Engineer: The target is a Type II toxin-antitoxin system PemK/MazF family toxin from Bacteria: MAVKANPQPGDVILVEFPFSDVEGSKQRPAVVVSASSYPDCENEVIVLMITSQIQRAVCETDCQLWDWREAGLTTPSAVRCRPATIRMERVKSILGRLSEPDWQAVRECLRRAFGI
The starting binder is an antibody Fv, numbered sequentially along each chain: VH: QVQLVQSGAEVKKPGASVKVSCKASGYTFTNSIFHWVRQAPGQGLEWMGTIDILYNRINYAQKFQGRVSMTRDTSTSTVYMELSSLRYEDTAVYYCARHSRNYFSKKRTSDDDLQFYWGQGTLVTVSS VL: QSVLTQPASVSGSPGQSITISCTGTSSDVGDGLYISWYQQHPGKAPKLMIYEDSKRASGVSSRFSGSKSGNTASLTISGLQAEDEADYYCFSLTASMRLVFGGGTKLTVL

This is the structural model for those sequences.
């Protein structure tokens, strides 16, 4: 069931893919990093993918979430700074939002990854 | 050799503030998570807050929210904890503790052999 | 504010073995998390004894061993000696980057 309203920056969403990822799931959590108006043009959202494999998320641009439970995730998780553009119809639900400290860390991760 | 050296003991009056420093050496400072922990006389250890140096991301324990401030200075490899509106029950030894940002990683460098390092502690006494 | 449960005290005679337990929730002690054990003599900073549940810190006697099963970690001290008399704390770094401490166990050597 796709969401009807535009997700906000910092929202944690569940995204559905036609094939399983390396973790065996067709649905993957992601954090929205695009502006709330971004989908108005092409019905797309820009996200960073979230992984439960925190022991592998070791780059400076990998952001382990501190408040993952409060964000609606069921297991310790990290944000990988691997931007992706996703069609809005693939957004299945909003799980929650990052805490302010975690959102600011993700923003810093983006700044470092983009060299800005 | 990883070392954490804290500032010296302080005596403060109720209502004042104290700022404790923790200078780090022997590893990459920005690859660090620091915690501040205290131990009142005859009591166990109590977590006060955590700072991620790379991101300047900070969480404070709810008990201290509004009275504690944690900062870092990357040019001097130093973290600070400031506790304001001091009360008699804030008399304690205050410790900084450090581990690498890669604490949960399966890939380790030699800097991460022990995972945690503690400063020597700073006694803060609150008395009138 | 302790969320890890330790006995308040244990005692033993020189040469004996003793075990100190540390129990918490799966979110504090469970799979993928690590328990560390610290020894603290009066007036001193905590000294790391065991990390990653069972690994001895550099320079720590082989008389100290750690283990974890389910949500309970154990520190065992064999060949008990007078210098082992101290407070022992377990702690966990949670996946939320918070430290969670046991209340401490006073070991008395009689």
């Amino acid at each position: 069931m796709a969401v009807k309203a535009n997700p906000q920056p910092g929202d944690v969403i569940l995204v559905e893919f036609p094939f399983s990822d390396v973790e065996g799931s067709k649905q993957r959590p992601a954090v929205v990093v695009s502006a709330s108006s971004y989908p108005d043009c092409e019905n797309e959202v820009i996200v960073l993918m979230i992984t439960s494999q925190i022991q592998r998320a070791v780059c400076e641009t990998d952001c382990q979430l501190w408040d993952w439970r409060e964000a609606g995730l069921t297991t310790p998780s990290a944000v990988r700074c691997r931007p992706a553009t996703i069609r809005m119809e693939r957004v299945k639900s909003i799980l929650g939002r990052l805490s302010e400290p975690d959102w600011q860390a993700v923003r810093e991760c983006l700044r470092r990854a983009f060299g800005i | 050799q990883v070392q954490l050296v804290q500032s010296g003991a302080e005596v403060k009056k109720p209502g004042a503030s104290v700022k404790v420093s923790c200078k780090a050496s022997g590893y990459t400072f920005t690859n660090s998570i620091f915690h501040w922990v205290r131990q009142a006389p005859g009591q166990g250890l109590e977590w006060m807050g955590t700072i991620d140096i790379l991101y300047n991301r900070i969480n404070y324990a709810q008990k201290f929210q509004g009275r504690v401030s944690m900062t870092r200075d990357t040019s001097t490899s130093t973290v600070y904890m400031e506790l304001s509106s001091l009360r008699y029950e804030d008399t304690a030894v205050y410790y900084c503790a450090r581990h690498s940002r890669n604490y949960f990683s399966k890939k380790r460098t030699s800097d991460d052999d022990l995972q945690f390092y503690w400063g020597q502690g700073t006694l803060v006494t609150v008395s009138s | 504010q302790s969320v890890l449960t330790q006995p308040a005290s244990v005692s033993g005679s020189p040469g004996q073995s003793i075990t100190i337990s540390c129990t918490g929730t799966s979110s504090d002690v469970g799979d993928g998390l690590y328990i560390s054990w610290y020894q603290q003599h009066p007036g001193k900073a905590p000294k790391l004894m065991i990390y990653e549940d069972s690994k001895r810190a550099s320079g720590v006697s082989s008389r100290f061993s750690g283990s974890k099963s389910g949500n309970t970690a154990s520190l065992t001290i064999s060949g008990l000696q007078a210098e082992d008399e101290a407070d022992y704390y377990c702690f966990s770094l949670t996946a939320s980057m918070r430290l969670v401490f046991g209340g401490g166990t006073k070991l008395t050597v009689l």
Structures and effects alike are computed, not measured: each effect reported here rests on how a structure prediction model scores the interface.

Engineer: The first step changes two heavy-chain residues, T to H at position 30 in CDR-H1 and S to A at position 105 in CDR-H3. With respect to the target, does this variant bind more tightly than the starting design?

Analyst: Yes, it is predicted to bind more tightly, so both mutations are kept. The contacts explain little of it. Neither T30 nor H30 holds a steady contact with the target, and A105 grazes target Q55 and V58 just as S105 did. The one visible gain is nearby, where heavy-chain R101 now hydrogen-bonds to the backbone of target D62. The two mutations come together, so neither can claim the credit.

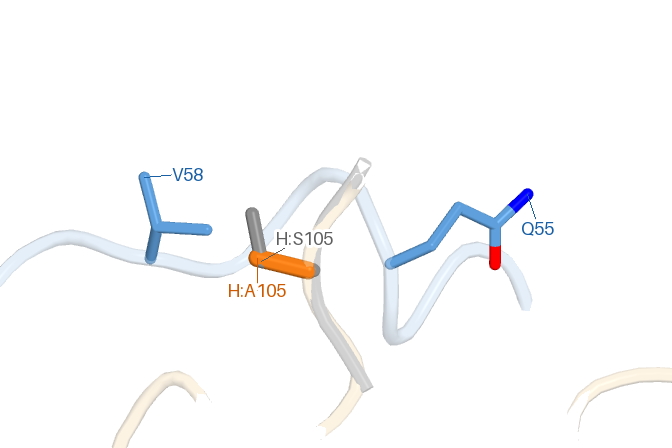
S to A at heavy-chain position 105, with the old side chain in gray, the new one in orange and target residues Q55 and V58 in blue. Each close-up shows one of several predicted models, with close polar atoms joined by dashes; some don't hold up in repeat predictions, and the text doesn't count them.

Engineer: Next come three mutations: heavy-chain N to L at position 102 and F to Y at position 104, both in CDR-H3, and light-chain G to Y at position 32 in CDR-L1. How do they change affinity for the target?

Analyst: They probably raise it, and all three are carried forward. N102 only brushes target V58, while L102 packs against it. Y104 keeps F104's packing on target I54, adds packing on Q64, and hydrogen-bonds to the backbone of A57. Light-chain Y32 makes no steady contact yet. A plausible reading is that a greasy side chain suits V58 and that the tyrosine's hydroxyl adds a polar contact the phenylalanine cannot make. Some contacts are lost elsewhere, including light-chain S96's hydrogen bond to W68, and the three effects aren't separated.

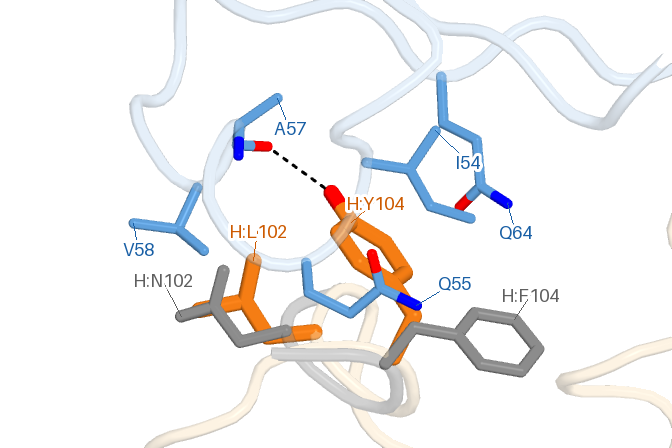
F to Y at heavy-chain position 104 and N to L at position 102, shown with target I54, Q55, A57, V58 and Q64.

Engineer: What happens to binding if we go with heavy-chain R to G at position 101 in CDR-H3, together with light-chain Y back to G at position 32?

Analyst: Binding is predicted to get weaker, so the best design so far stays. R101 lightly touches target V58, C59, E60 and D62; G101 reaches none of them. Light-chain G32 touches T75 and P76 only faintly. The whole pose shifts, and heavy-chain H30 loses a hydrogen bond to E60 while L54 loses its packing on E60 and its backbone hydrogen bond to R112. Glycine has no side chain to span the gap, which may be part of the reason, though the light-chain change could contribute too.

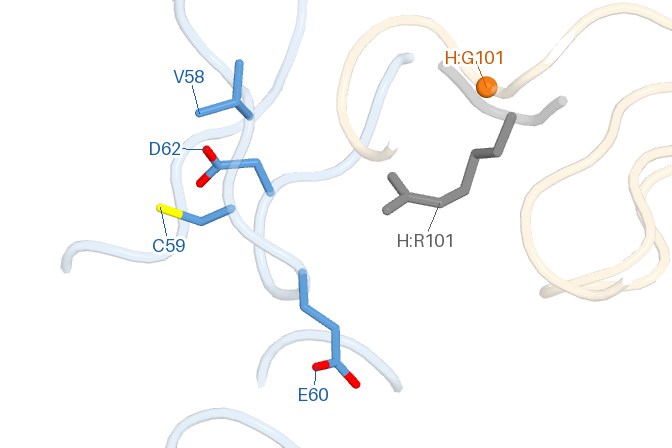
R to G at heavy-chain position 101, shown with target V58, C59, E60 and D62.

Engineer: This step pairs heavy-chain L to G at position 114, late in CDR-H3, with light-chain L to Y at position 33 in CDR-L1. Does the variant bind more tightly than the best design so far?

Analyst: No, predicted binding is essentially unchanged, and neither mutation is kept. Position 114 has no steady target contact before or after. Light-chain Y33 gains only a faint touch on target W68. Around them the contacts trade places: heavy-chain R101 picks up packing on E60 and a hydrogen bond to the backbone of V58, while Y104 loses its packing on Q64 and its hydrogen bond to the backbone of A57. Those gains and losses may roughly cancel.

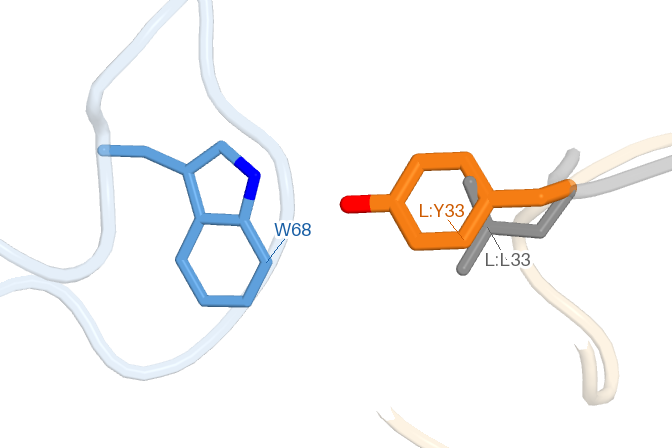
L to Y at light-chain position 33, shown with target W68.

Engineer: Now three heavy-chain mutations: Y to F at position 55 in CDR-H2, and R to M at position 101 and Y to I at position 103 in CDR-H3. How do they change affinity?

Analyst: They probably lower it, so none is kept. Y55 hydrogen-bonds to the backbone of target E60 and D62 and packs on C63, A105, E108 and C109. F55 still packs on the last three but loses both hydrogen bonds. M101 has no steady contact, and I103 gives up Y103's hydrogen bond to Q64. All three swaps remove polar groups from a stretch where the binder makes polar contacts, which likely matters, but the shares can't be divided.

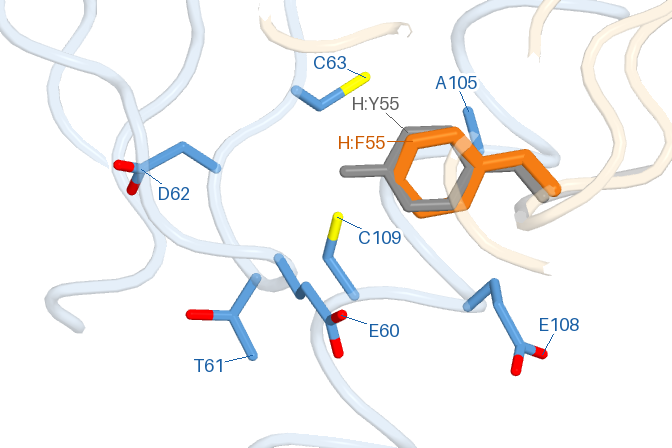
Y to F at heavy-chain position 55, shown with target E60, T61, D62, C63, A105, E108 and C109.

Engineer: What happens if we go with heavy-chain Y to M at position 55 and R to L at position 101, plus light-chain A to M at position 95 in CDR-L3?

Analyst: Binding is predicted to get much weaker, and the best design so far stands. M55, like F55, packs on target A105, E108 and C109 without the hydrogen bonds to the E60 and D62 backbone. L101 has no steady contact. Light-chain M95 actually gains, packing on I54 and P76, with a backbone hydrogen bond to Q64. Meanwhile heavy-chain L102 loses V58, and Y104 loses I54 and the A57 backbone. The new light-chain contacts apparently don't make up for what the heavy chain loses.

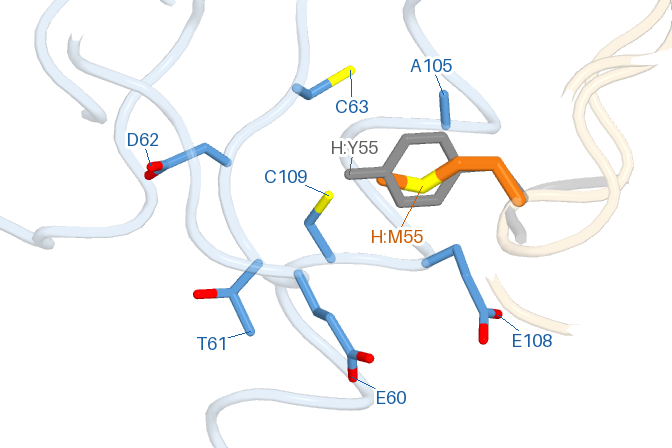
Y to M at heavy-chain position 55, shown with target E60, T61, D62, C63, A105, E108 and C109.

Engineer: The next step is all heavy-chain: T to S at position 50 in CDR-H2, and R to S at position 101 and Y to F at position 104 in CDR-H3. Does it bind more tightly than the best design so far?

Analyst: No; binding is predicted to be weaker, and the mutations are dropped. S50 still packs on target W66, as T50 does. S101 loses the light contacts R101 makes, probably because serine is much shorter. F104 keeps I54 but gives up Q64 and the hydrogen bond to the A57 backbone. H30's hydrogen bond to E60 and L54's backbone hydrogen bond to R112 also go. Which mutation costs most is unresolved.

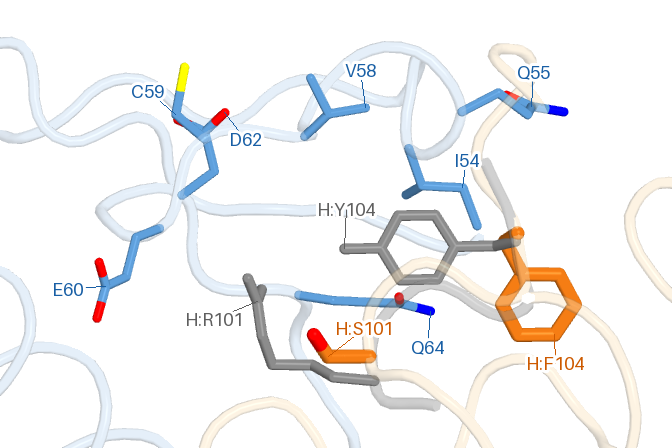
Y to F at heavy-chain position 104 and R to S at position 101, shown with target I54, Q55, V58, C59, E60, D62 and Q64.

Engineer: How do two heavy-chain CDR-H2 mutations, D to Y at position 52 and I to V at position 58, change affinity?

Analyst: They probably lower it by a large margin, so D52 and I58 stay. Y52 packs on target W66 just as D52 does, so that contact can't explain the drop. Position 58 has only faint contacts either way. The neighbours change more: T50 loses W66, Y55 loses C63, and R57 loses its hydrogen bond to the Q64 backbone while gaining a salt bridge with D67. Swapping a small acid for a bulky neutral ring may disturb this loop.

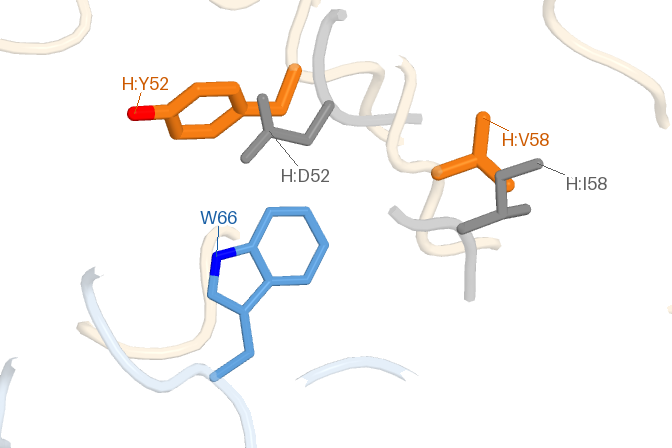
D to Y at heavy-chain position 52 and I to V at position 58, shown with target W66.

Engineer: What happens to binding with heavy-chain R to L at position 57 in CDR-H2 and R to K at position 101 in CDR-H3?

Analyst: It is predicted to get much weaker, and both arginines stay. R57 forms a salt bridge with target D102, hydrogen-bonds to the backbone of Q64, and packs on W66, P101 and A105. With the variant, the model can't settle on a binding arrangement, so there are no new contacts to trust. Leucine carries no charge and cannot form that salt bridge, a likely factor. K101 keeps a positive charge, but its own effect is hidden here.

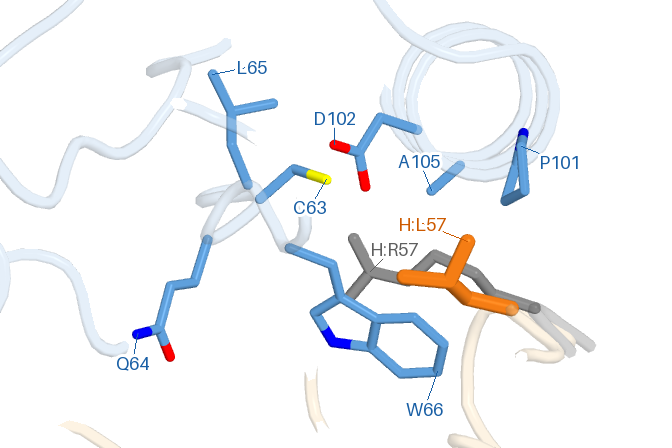
R to L at heavy-chain position 57, with the variant laid onto the earlier design's pose and target C63, Q64, L65, W66, P101, D102 and A105 shown.

Engineer: This one combines heavy-chain I to F at position 33 in CDR-H1 and Y to F at position 104 in CDR-H3 with light-chain Y to G at position 32 in CDR-L1. Does it bind more tightly?

Analyst: No; binding is predicted to be far weaker, so nothing carries forward. F33 does gain packing on target W66, which I33 lacks. But F104 now only skims Q55 and V58, losing I54, Q64 and the hydrogen bond to the A57 backbone. Light-chain G32 offers just a faint touch on Q55. Losing the tyrosine's hydroxyl at 104 is a reasonable suspect, though not an isolated one.

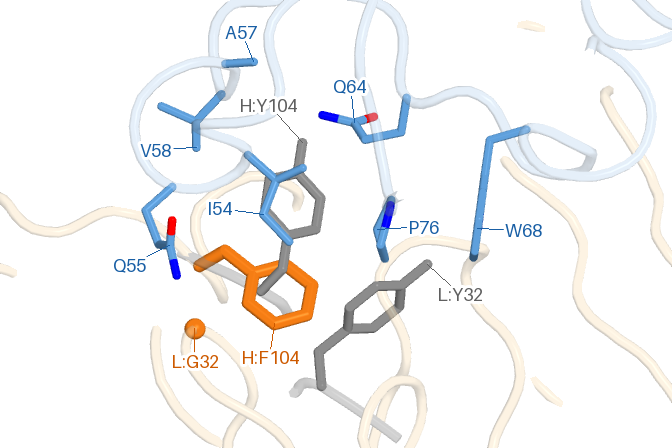
Y to F at heavy-chain position 104 and Y to G at light-chain position 32, shown with target I54, Q55, A57, V58, Q64, W68 and P76.

Engineer: Next are heavy-chain D to E at position 52 in CDR-H2, light-chain L to Y at position 33 in CDR-L1, and light-chain A to P at position 57 in CDR-L2. How do they change affinity?

Analyst: They probably raise it, and all three join the best design so far. E52 keeps both the acidic charge and the packing on target W66. Y33 lightly touches W68 and R69, and P57 has no target contact. Nearby, light-chain Y32 now packs on W68, and S96 gains a backbone-to-backbone hydrogen bond with W66 and another hydrogen bond to D67. Heavy-chain T50 loses W66. The firmer light-chain contacts may account for the gain, but no single mutation can be credited.

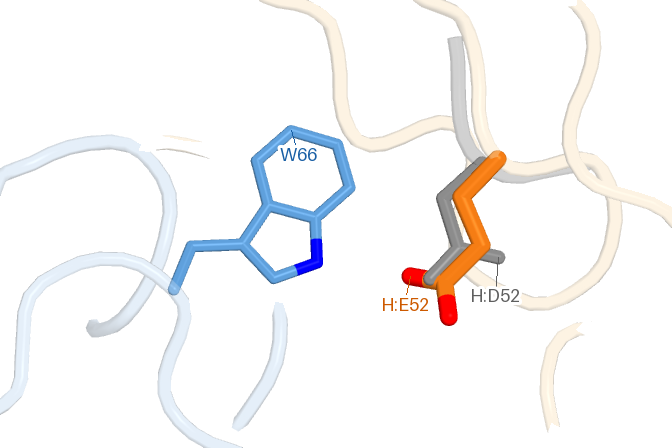
D to E at heavy-chain position 52, shown with target W66.

Engineer: What happens if we go with three heavy-chain mutations: L to Q at position 54 and Y to H at position 55 in CDR-H2, and A to V at position 105 in CDR-H3?

Analyst: Binding is predicted to get weaker, so all three are set aside. L54 packs on target E60 and R112 and makes a backbone hydrogen bond to R112; Q54 swaps these for a hydrogen bond to the E60 backbone. H55 gains a hydrogen bond to E108 but keeps packing only on A105 and loses the E60 and D62 backbone. V105 makes the same sort of faint contacts as A105. Histidine's smaller ring probably covers less of this surface than tyrosine's.

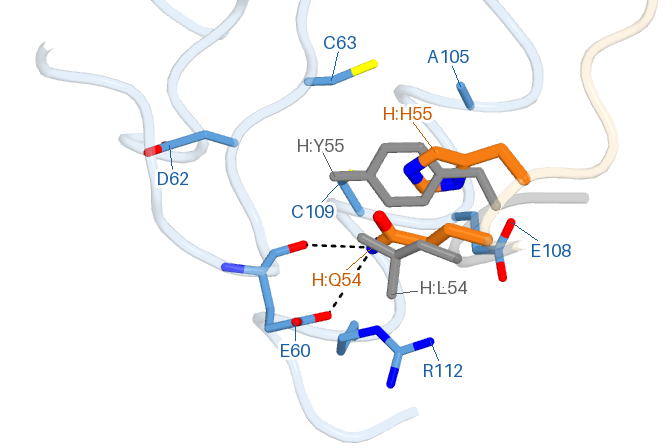
Y to H at heavy-chain position 55 and L to Q at position 54, shown with target E60, D62, C63, A105, E108, C109 and R112.

Engineer: Now two light-chain mutations, S to G at position 26 in CDR-L1 and M to R at position 97 in CDR-L3. Does the variant bind more tightly than the best design so far?

Analyst: No; predicted binding is weaker, and neither is kept. Position 26 has no steady contact before or after. R97 still packs on target W66, as M97 does, and even adds a hydrogen bond to Q64. Yet heavy-chain Y103 loses its own hydrogen bond to Q64, and Y104 loses I54 and the A57 backbone. The longer, charged arginine may be crowding out those contacts.

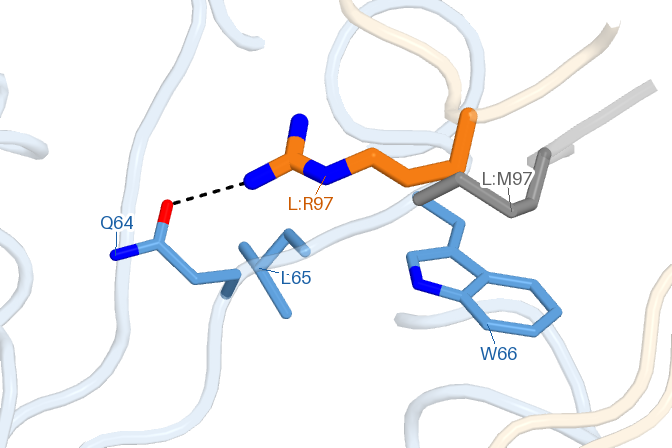
M to R at light-chain position 97, shown with target Q64, L65 and W66.

Engineer: How does affinity change with heavy-chain E to L at position 52 and Y to E at position 55, both in CDR-H2, plus light-chain Y to L at position 33 in CDR-L1?

Analyst: They probably lower it by a large margin, and none is kept. The model finds no binding arrangement it can trust, so the new contacts can't be read. What is at stake is clear: E52's packing on target W66, and Y55's hydrogen bonds to the E60 and D62 backbone and its packing beside E108. Putting a negative charge at 55, close to the acidic E108, is a likely problem.

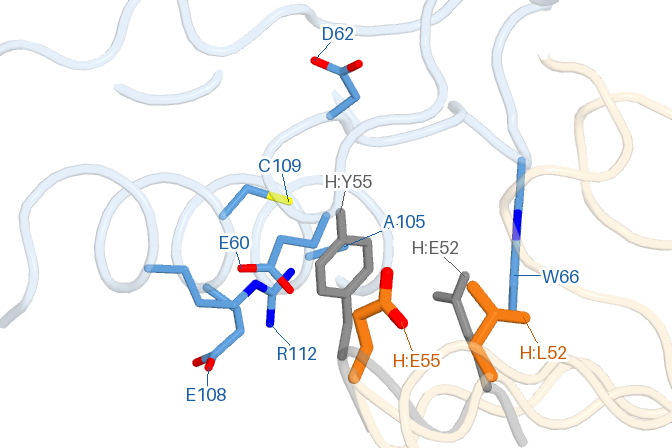
Y to E at heavy-chain position 55 and E to L at position 52, shown with target E60, D62, W66, A105, E108, C109 and R112.

Engineer: Which design is the best overall, and how does it compare with the start?

Analyst: It is the one formed when E52, Y33 and P57 joined the earlier gains, and it is predicted to bind far more tightly than the start. It carries heavy-chain H30, E52, L102, Y104 and A105, and light-chain Y32, Y33 and P57. Whether it really binds is unknown. Its sequence is: VH: QVQLVQSGAEVKKPGASVKVSCKASGYTFHNSIFHWVRQAPGQGLEWMGTIEILYNRINYAQKFQGRVSMTRDTSTSTVYMELSSLRYEDTAVYYCARHSRLYYAKKRTSDDDLQFYWGQGTLVTVSS VL: QSVLTQPASVSGSPGQSITISCTGTSSDVGDYYYISWYQQHPGKAPKLMIYEDSKRPSGVSSRFSGSKSGNTASLTISGLQAEDEADYYCFSLTASMRLVFGGGTKLTVL

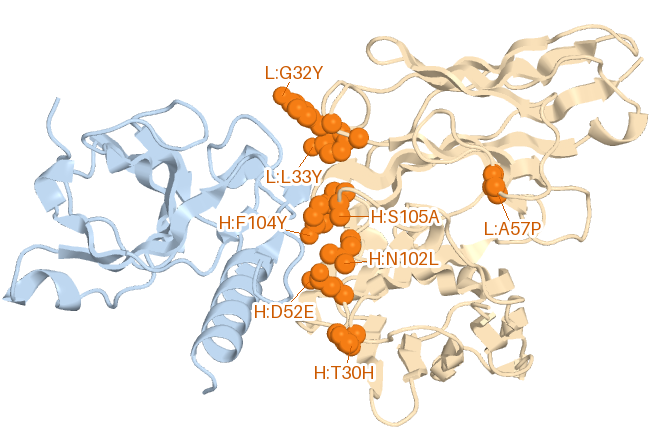
The whole final complex, with the target in pale blue, the binder in pale orange and the side chains that differ from the start as orange spheres.

Engineer: So what does this target want from a binder?

Analyst: The predictions favor a heavy chain that does most of the work. At 55 they favor tyrosine, which combines packing with hydrogen bonds to the E60 and D62 backbone; F, M, H and E all come out worse, though always alongside other mutations. At 57, arginine suits D102, and the one step replacing it falls sharply. At 52, an acid looks best: both steps that put a neutral residue there drop a lot, even though tyrosine still packs on W66.

In CDR-H3, the predictions favor leucine at 102 against V58 and tyrosine at 104, where both returns to phenylalanine sit in weaker variants. Arginine at 101 is worth keeping, since G, M, L, S and K all appear in losing steps, but never alone. At 54, leucine is the safer choice over glutamine.

On the light chain, tyrosine at 32 can reach W68, and methionine at 97 looks better against W66 than arginine. Tyrosine at 33 is roughly neutral in one step and part of a gain in another, so its value remains open.

What to avoid is stripping polar groups from 55 and 104, placing an acid at 55, or trusting one new contact to pay for several lost ones.